The target was NADP-reducing hydrogenase subunit HndB.

Target sequence: MGKIKSLEELMKIKENTLKNVKMREEGKRGRIIVAMGTCGIAAGAKDTLKAIVETLSELNIDDISVVQSGCMGLCEVEPTIKVELDGEVPVIYGHVTPENAKRIIKSHIVAGEQVGELIVKRGEE

Starting antibody Fv, numbered sequentially along each chain: VH: QVQLVQSGAEVKKPGASVKVSCKASGYILKTDRIHWVRQAPGQGLEWMGYIIPGLGMIKYNEKFKGKATMTSDTSASTAYMELSSLRSDDTAVYYCARSGYHRMKLDYWGQGTTVTVSS VL: DIVMTQSPSTLSASVGDRVTITCKASQSILVFLAWYQQKPGKAPKLLISDASKLQSGVPSRFSGSGSGTEFTLTISSLQPDDFATYFCQQYYNTTLTFGQGTKLEIK

Co-folded model of the target and the binder:
């Protein structure tokens, strides 16, 4: 038997477990969230989104969903994307040009190695 | 169906190097990995790392950095693993094995290559 | 690295017995665990993936269960062909690790 956990810790564990089960049931292991707020679009987020979808298709990656969101509050480093993978702490990348999006997919999604110099935020806060 | 065929057994002296090959046939995706796994005599399985031949990306187990070098020749559908500065404790069977790009269960294995290092 | 610990190290059993091999992970690996069978002089063979999914061509007497940190491989009615060493392997992250192995000896 383990130590008694706080209610907050137990609720967080339950939430993460349910999220991971849902992704596995849909055949997904993660998702890429593209910030498509006004400042993101002005910085080229539509081109970033297109590059992500095209790269995933070219590599036959069908277990990563691509989702659009509003502003992530990081306008000075747009375009931004958030990468959520099963079993990893989420990360937000900034300055994600189409070229950088391709790098992130090949390195982080395929090879499992984050692109450290492009990370602007770790975790959900 | 995927098949992995490895090069034959090698006997080497301490200080030499050896290069083991692993030829893949059958359907291989650009994101597929070829892993190297070692098994010393009477011991368990030890993961050495992988190469993604279609993307030219490599990951080493930290224990084998500097000892092992993984390469590939995509035109020949062949992965290679070279061990340098051989010592007697490098004596083992070396397997190649394939996995997909994610959730790396090793579904196809080569027959193994025995490397013996003795004086 | 995620440490995988198997028990027992050696197991002796008779044909027809139900046998269970256990694998414990040093942290939660959810269900991302594979089981392999290795016969003397041969490469390992994948039996089970994702803790419980039987690979094609593997006899139905083999089954796997567990999640998180504890996993089991069960052979419901041991056959002579099942004499082998069994390994678990986690693939929760990109640094793969194996259990130390369980040698199943048939009396």

Every structure and binding outcome here came from computation, not experiment.

The first trial changed VH Tyr101 to Arg, and predicted binding went down relative to the starting design, which served as the reference. In CDR-H3, the tyrosine had hydrogen-bonded to target Arg29 and Asp63 and rested against target Ile61, Ile109 and Val110. The variant could not be placed reliably. Arginine probably suited this partly hydrophobic patch poorly and brought positive charge near target Arg29.

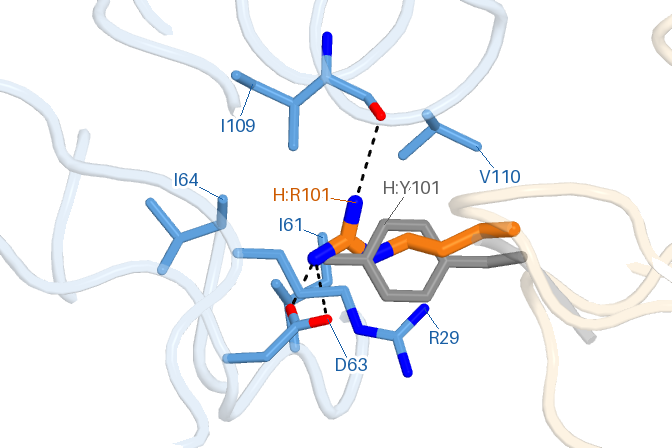
VH Tyr101 to Arg, with the old side chain gray, the new one orange, and target residues including Arg29, Asp63 and Val110 blue. Throughout, dashed lines are the polar contacts of just the one model drawn; the text goes by what most predictions agree on, which may be fewer bonds.

Trial 2 combined VH Thr31 to Tyr with VH His102 to Glu. Against the reference, the predicted outcome was a loss. The threonine had touched target Leu59 and Val110, and the histidine had hydrogen-bonded to target Arg29. Glutamate might seem a natural partner for arginine, but the modelled complex was uncertain, and neither edit could be blamed alone.

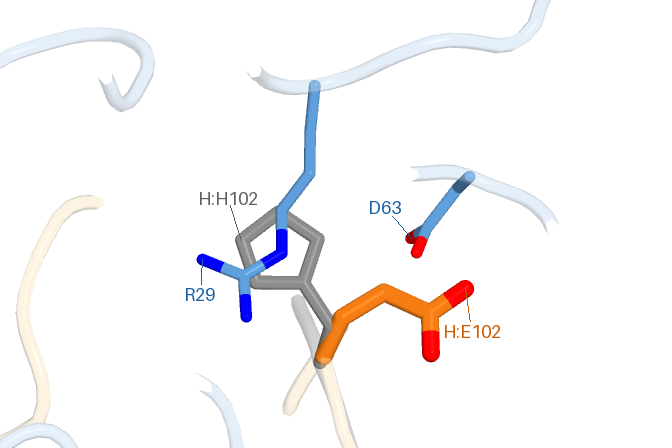
VH His102 to Glu, overlaid on the reference pose beside target Arg29 and Asp63.

When introduced in trial 3, VH Ile52 to Arg and VL Leu30 to Arg impaired predicted binding. The isoleucine, in CDR-H2, had only grazed target Val110, while the leucine, in CDR-L1, had no consistent partner. No dependable pose emerged, and such sparse contacts did little to explain the result.

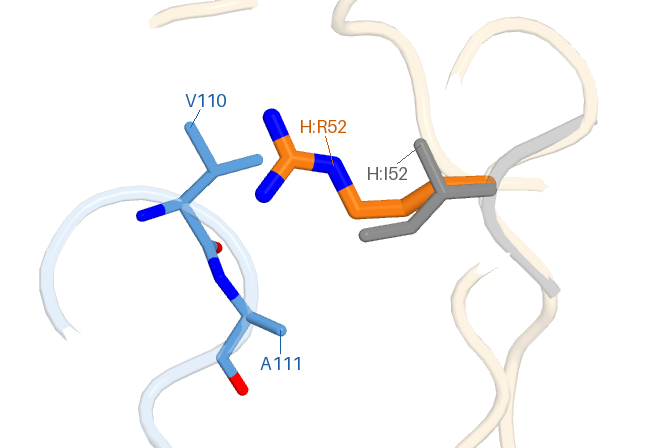
VH Ile52 to Arg, overlaid on the reference pose near target Val110 and Ala111.

In trial 4, VH Tyr101 to Trp with VL Leu30 to Gln appeared detrimental to modelled binding. Tryptophan remained aromatic, but it was bulkier and lacked the hydroxyl that could bond with target Arg29 and Asp63. That offered a possible cause, although the second edit and an unresolved pose left it open.

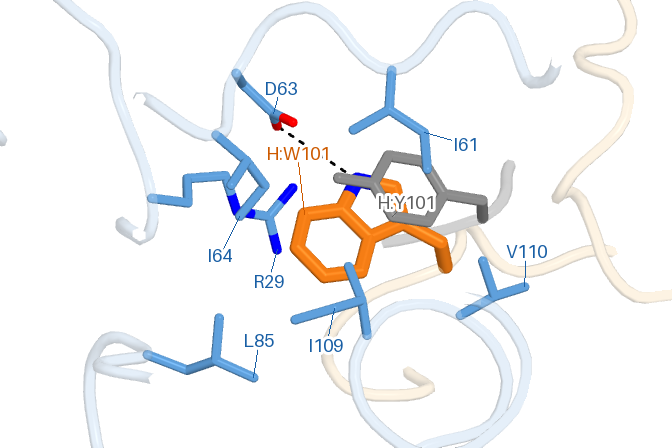
VH Tyr101 to Trp among target Arg29, Ile61, Asp63, Ile109 and Val110.

Trial 5, VH Tyr50 to Lys with VL Leu30 to Asn, amounted to a predicted downgrade. The tyrosine had only brushed target Ala111, and the variant had no clear binding geometry. The ring may have supported neighbouring antibody loops, but target contacts alone gave no explanation.

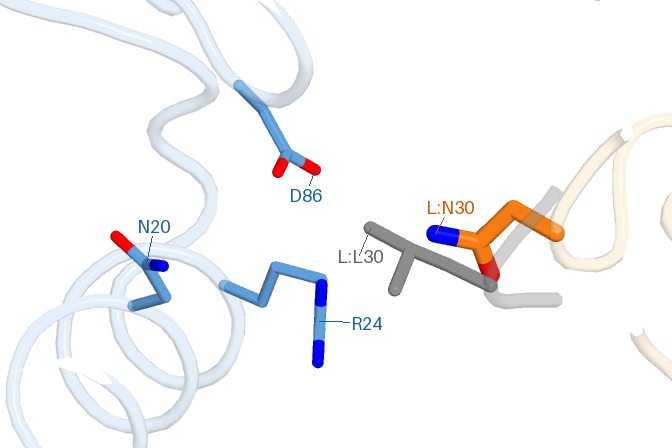
VL Leu30 to Asn, shown with target Asn20, Arg24 and Asp86.

Trial 6 made VH Tyr101 to Trp alone, and the direction of predicted binding was downward. Again the complex could not be modelled with confidence. Tryptophan was thus unfavourable without any accompanying edit, suggesting that the site around target Ile61 and Asp63 needed more than just an aromatic ring.

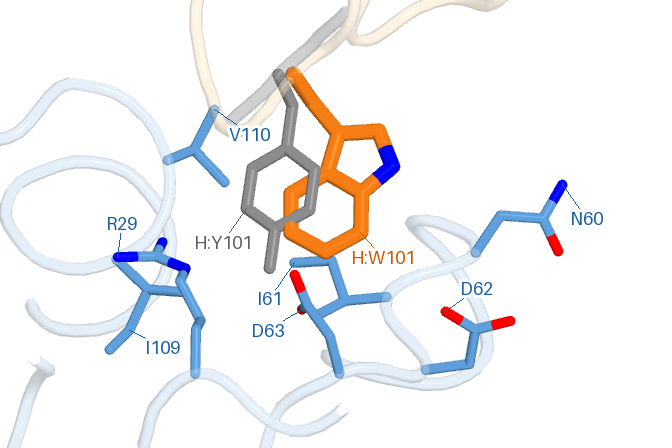
VH Tyr101 to Trp, overlaid on the reference pose with target Arg29, Ile61 and Asp63.

For trial 7, VH Tyr101 to Asp with VL Val31 to Arg, the computed outcome was a gain. Where the valine had made no lasting contact, the arginine formed a salt bridge with target Asp86. The aspartate still touched target Arg29, but gave up the tyrosine's hydrogen bonds and sat near the like charge of target Asp63. Elsewhere, VH Lys59 gained a salt bridge to target Glu113, VH His102 reached target Leu85 and Gly112, and VH Thr31 lost touch with target Leu59. The new salt bridges plausibly outweighed a cost at VH position 101, though neither edit was tested alone. This variant became the reference.

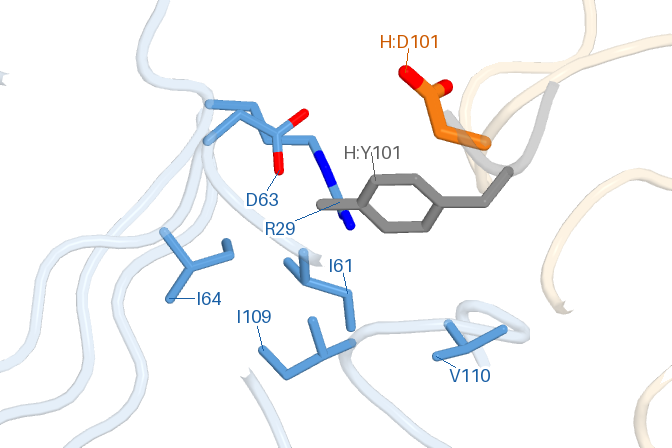
VH Tyr101 to Asp beside target Arg29, Ile61, Asp63 and Val110.

Introduced into that design in trial 8, VH Tyr27 to His improved predicted binding. Neither side chain at this CDR-H1 position engaged the target consistently, so contacts did not explain the gain, and an effect on loop shape was only a possibility. The edit was carried into the reference.

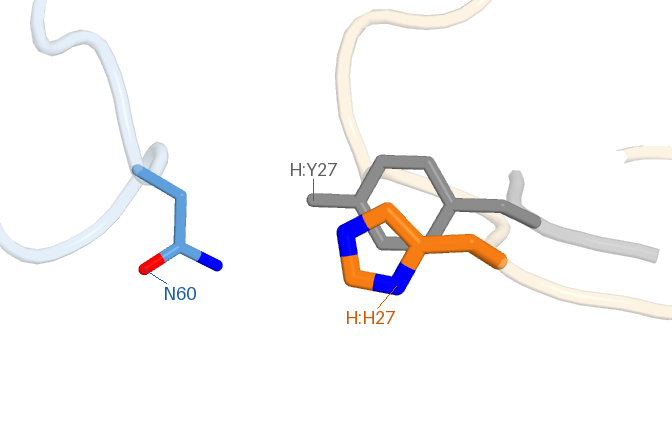
VH Tyr27 to His, shown with target Asn60.

In trial 9, VH Arg33 to Leu with VH Asp101 to Tyr appeared highly beneficial to modelled binding. The restored tyrosine lay against target Arg29, Ile61, Ile109 and Val110, and replaced the like-charge pairing at target Asp63 with a hydrogen bond. The leucine surrendered the arginine's hydrogen bond to the backbone of target Val110 and made no regular contact of its own. Meanwhile, VH His102 gained a backbone-to-backbone hydrogen bond with that same valine and a hydrogen bond to target Glu88, and VH Met104 met target Ala111. Removing the arginine may have let CDR-H3 settle closer, but the two contributions could not be separated. Both edits entered the reference.

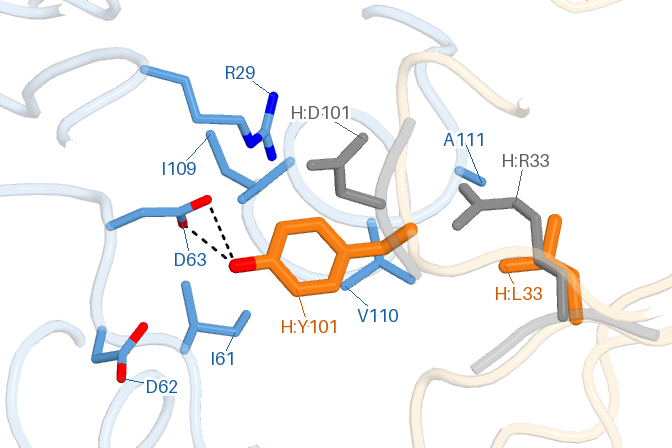
VH Asp101 to Tyr and VH Arg33 to Leu, with target Arg29, Asp63, Val110 and Ala111.

Trial 10, VH Tyr50 to Gly with VL Phe32 to Ile, was a large predicted downgrade. The phenylalanine had rested on target Gly87, and the tyrosine had lightly touched target Ala111. Flat rings can lie closely against the exposed backbone at a glycine, and removing two rings may also have loosened the antibody's loops. The variant's pose was too uncertain to tell.

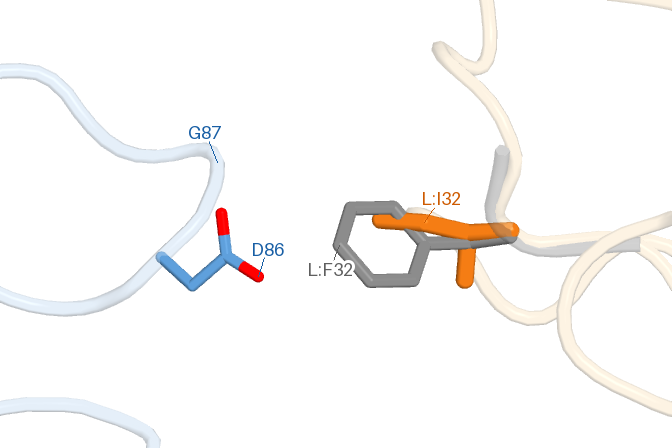
VL Phe32 to Ile, overlaid on the reference pose at target Asp86 and Gly87.

Trial 11 paired VH Lys59 to Tyr with VH His102 to Ser, and predicted binding moved sharply downward. Tyrosine could not reproduce the lysine's salt bridge to target Glu113, and serine was probably too short to bond with both target Arg29 and Glu88 as histidine had. No trustworthy pose emerged, and either edit could have been responsible.

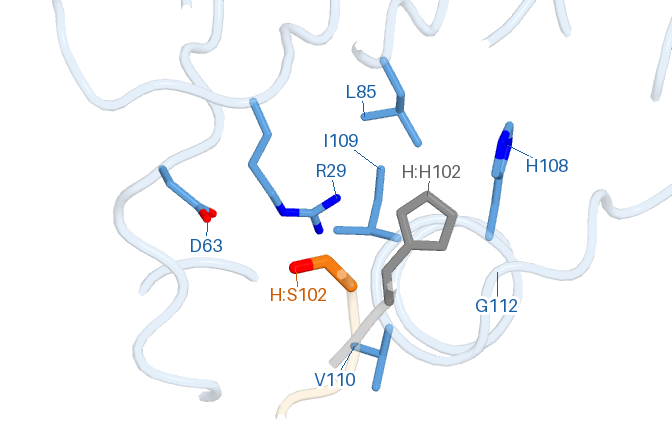
VH His102 to Ser, overlaid on the reference pose near target Arg29, Val110 and Gly112.

For trial 12, VH Thr31 to Val with VL Leu30 to Ile, the computed outcome against the reference was a heavy loss. The valine still touched target Leu59 and Val110, and the isoleucine kept the contact with target Gly87 that the leucine had by then acquired. The unchanged contacts left the loss unexplained, a reminder that conservative edits need not be harmless.

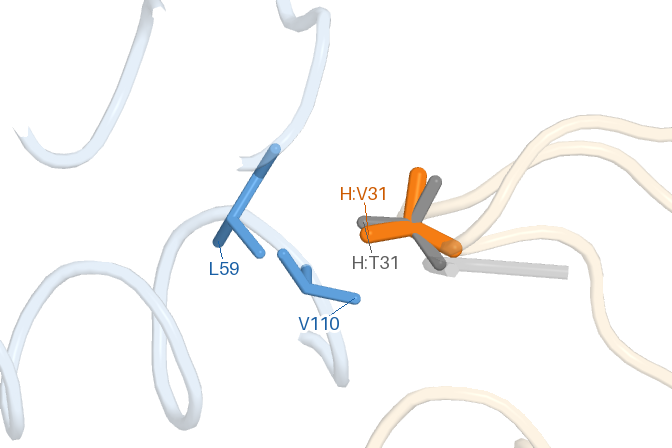
VH Thr31 to Val beside target Leu59 and Val110.

When introduced in trial 13, VH Tyr101 to Phe and VL Arg31 to Ser severely impaired predicted binding. Phenylalanine lacked the hydroxyl for bonding to target Asp63, and serine lacked the charge for pairing with target Asp86. Any relief from removing a positive charge near target Arg24 apparently did not compensate, though the variant could not be positioned reliably.

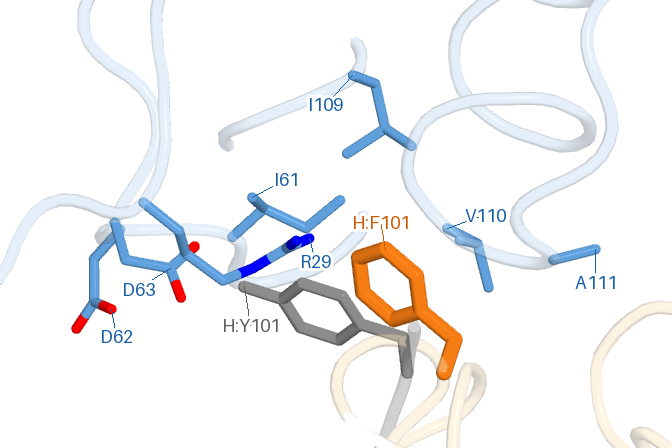
VH Tyr101 to Phe, overlaid on the reference pose with target Arg29, Ile61 and Asp63.

In trial 14, VH His102 to Ala with VL Arg31 to Lys appeared strongly detrimental to modelled binding. Alanine kept the backbone bond to target Val110 and some contact with target Arg29, but lost the hydrogen bonds to target Arg29 and Glu88. Lysine, although positive, did not hold the salt bridge to target Asp86, perhaps for want of arginine's reach and broad charged tip. VL Phe32 also left target Gly87. New contacts from VH Met57 to target Ser107 and Ala111 did not make up the difference.

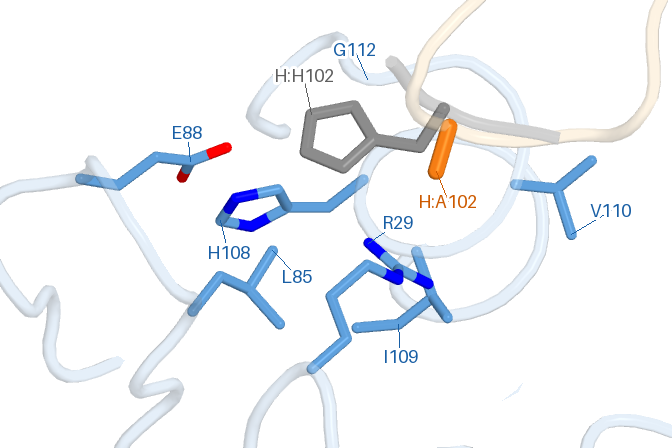
VH His102 to Ala among target Arg29, Glu88, Val110 and Gly112.

Trial 15, VH Leu29 to His with VH Lys59 to Gln, counted as a major predicted downgrade. The leucine had scarcely reached target Asn60 and may have mattered more as internal support for CDR-H1. Neutral glutamine could not form the salt bridge to target Glu113. With the pose unsettled, both explanations remained inferences.

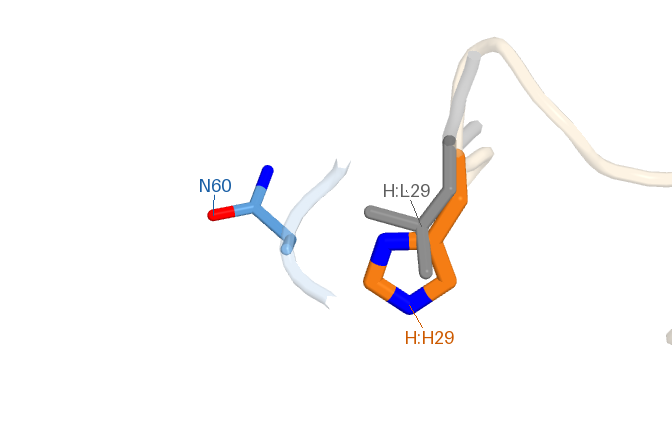
VH Leu29 to His, overlaid on the reference pose near target Asn60.

The best design overall came from trial 9, with a confidently modelled interface and far better predicted binding than the start. It carried VH Tyr27 to His, VH Arg33 to Leu and VL Val31 to Arg.

Final sequence: VH: QVQLVQSGAEVKKPGASVKVSCKASGHILKTDLIHWVRQAPGQGLEWMGYIIPGLGMIKYNEKFKGKATMTSDTSASTAYMELSSLRSDDTAVYYCARSGYHRMKLDYWGQGTTVTVSS VL: DIVMTQSPSTLSASVGDRVTITCKASQSILRFLAWYQQKPGKAPKLLISDASKLQSGVPSRFSGSGSGTEFTLTISSLQPDDFATYFCQQYYNTTLTFGQGTKLEIK

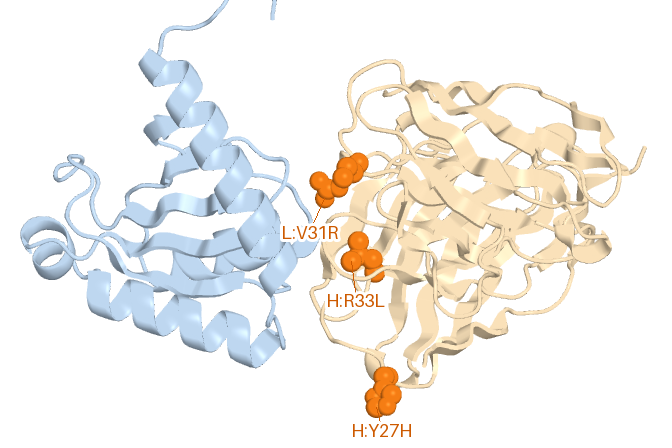
The final complex, with the target pale blue, the binder pale orange and the side chains that differ from the start as orange spheres.

For this target, the predictions favoured a CDR-H3 that combined packing with hydrogen bonding. Tyrosine at VH 101 covered target Ile61, Ile109 and Val110 while bonding to target Asp63, and histidine at VH 102 engaged target Arg29 and Glu88. Around that centre, the preferred design set positive side chains against acidic ones: VL Arg31 with target Asp86, VH Lys59 with target Glu113, and VH Lys30 with target Glu58. A small threonine at VH 31 met target Leu59 and Val110, and hydrophobic VL Leu30 and Phe32 covered target Gly87. VH His27 and Leu33 belonged to the favoured combination without steadily touching the target.

The predictions argued most directly against arginine or tryptophan at VH 101. Less certainly, because the edits came in pairs, they disfavoured shrinking VH His102, neutralising VH Lys59, replacing VL Arg31 even with lysine, removing the rings at VH 50 and VL 32, and altering VH Thr31 or VL Leu30.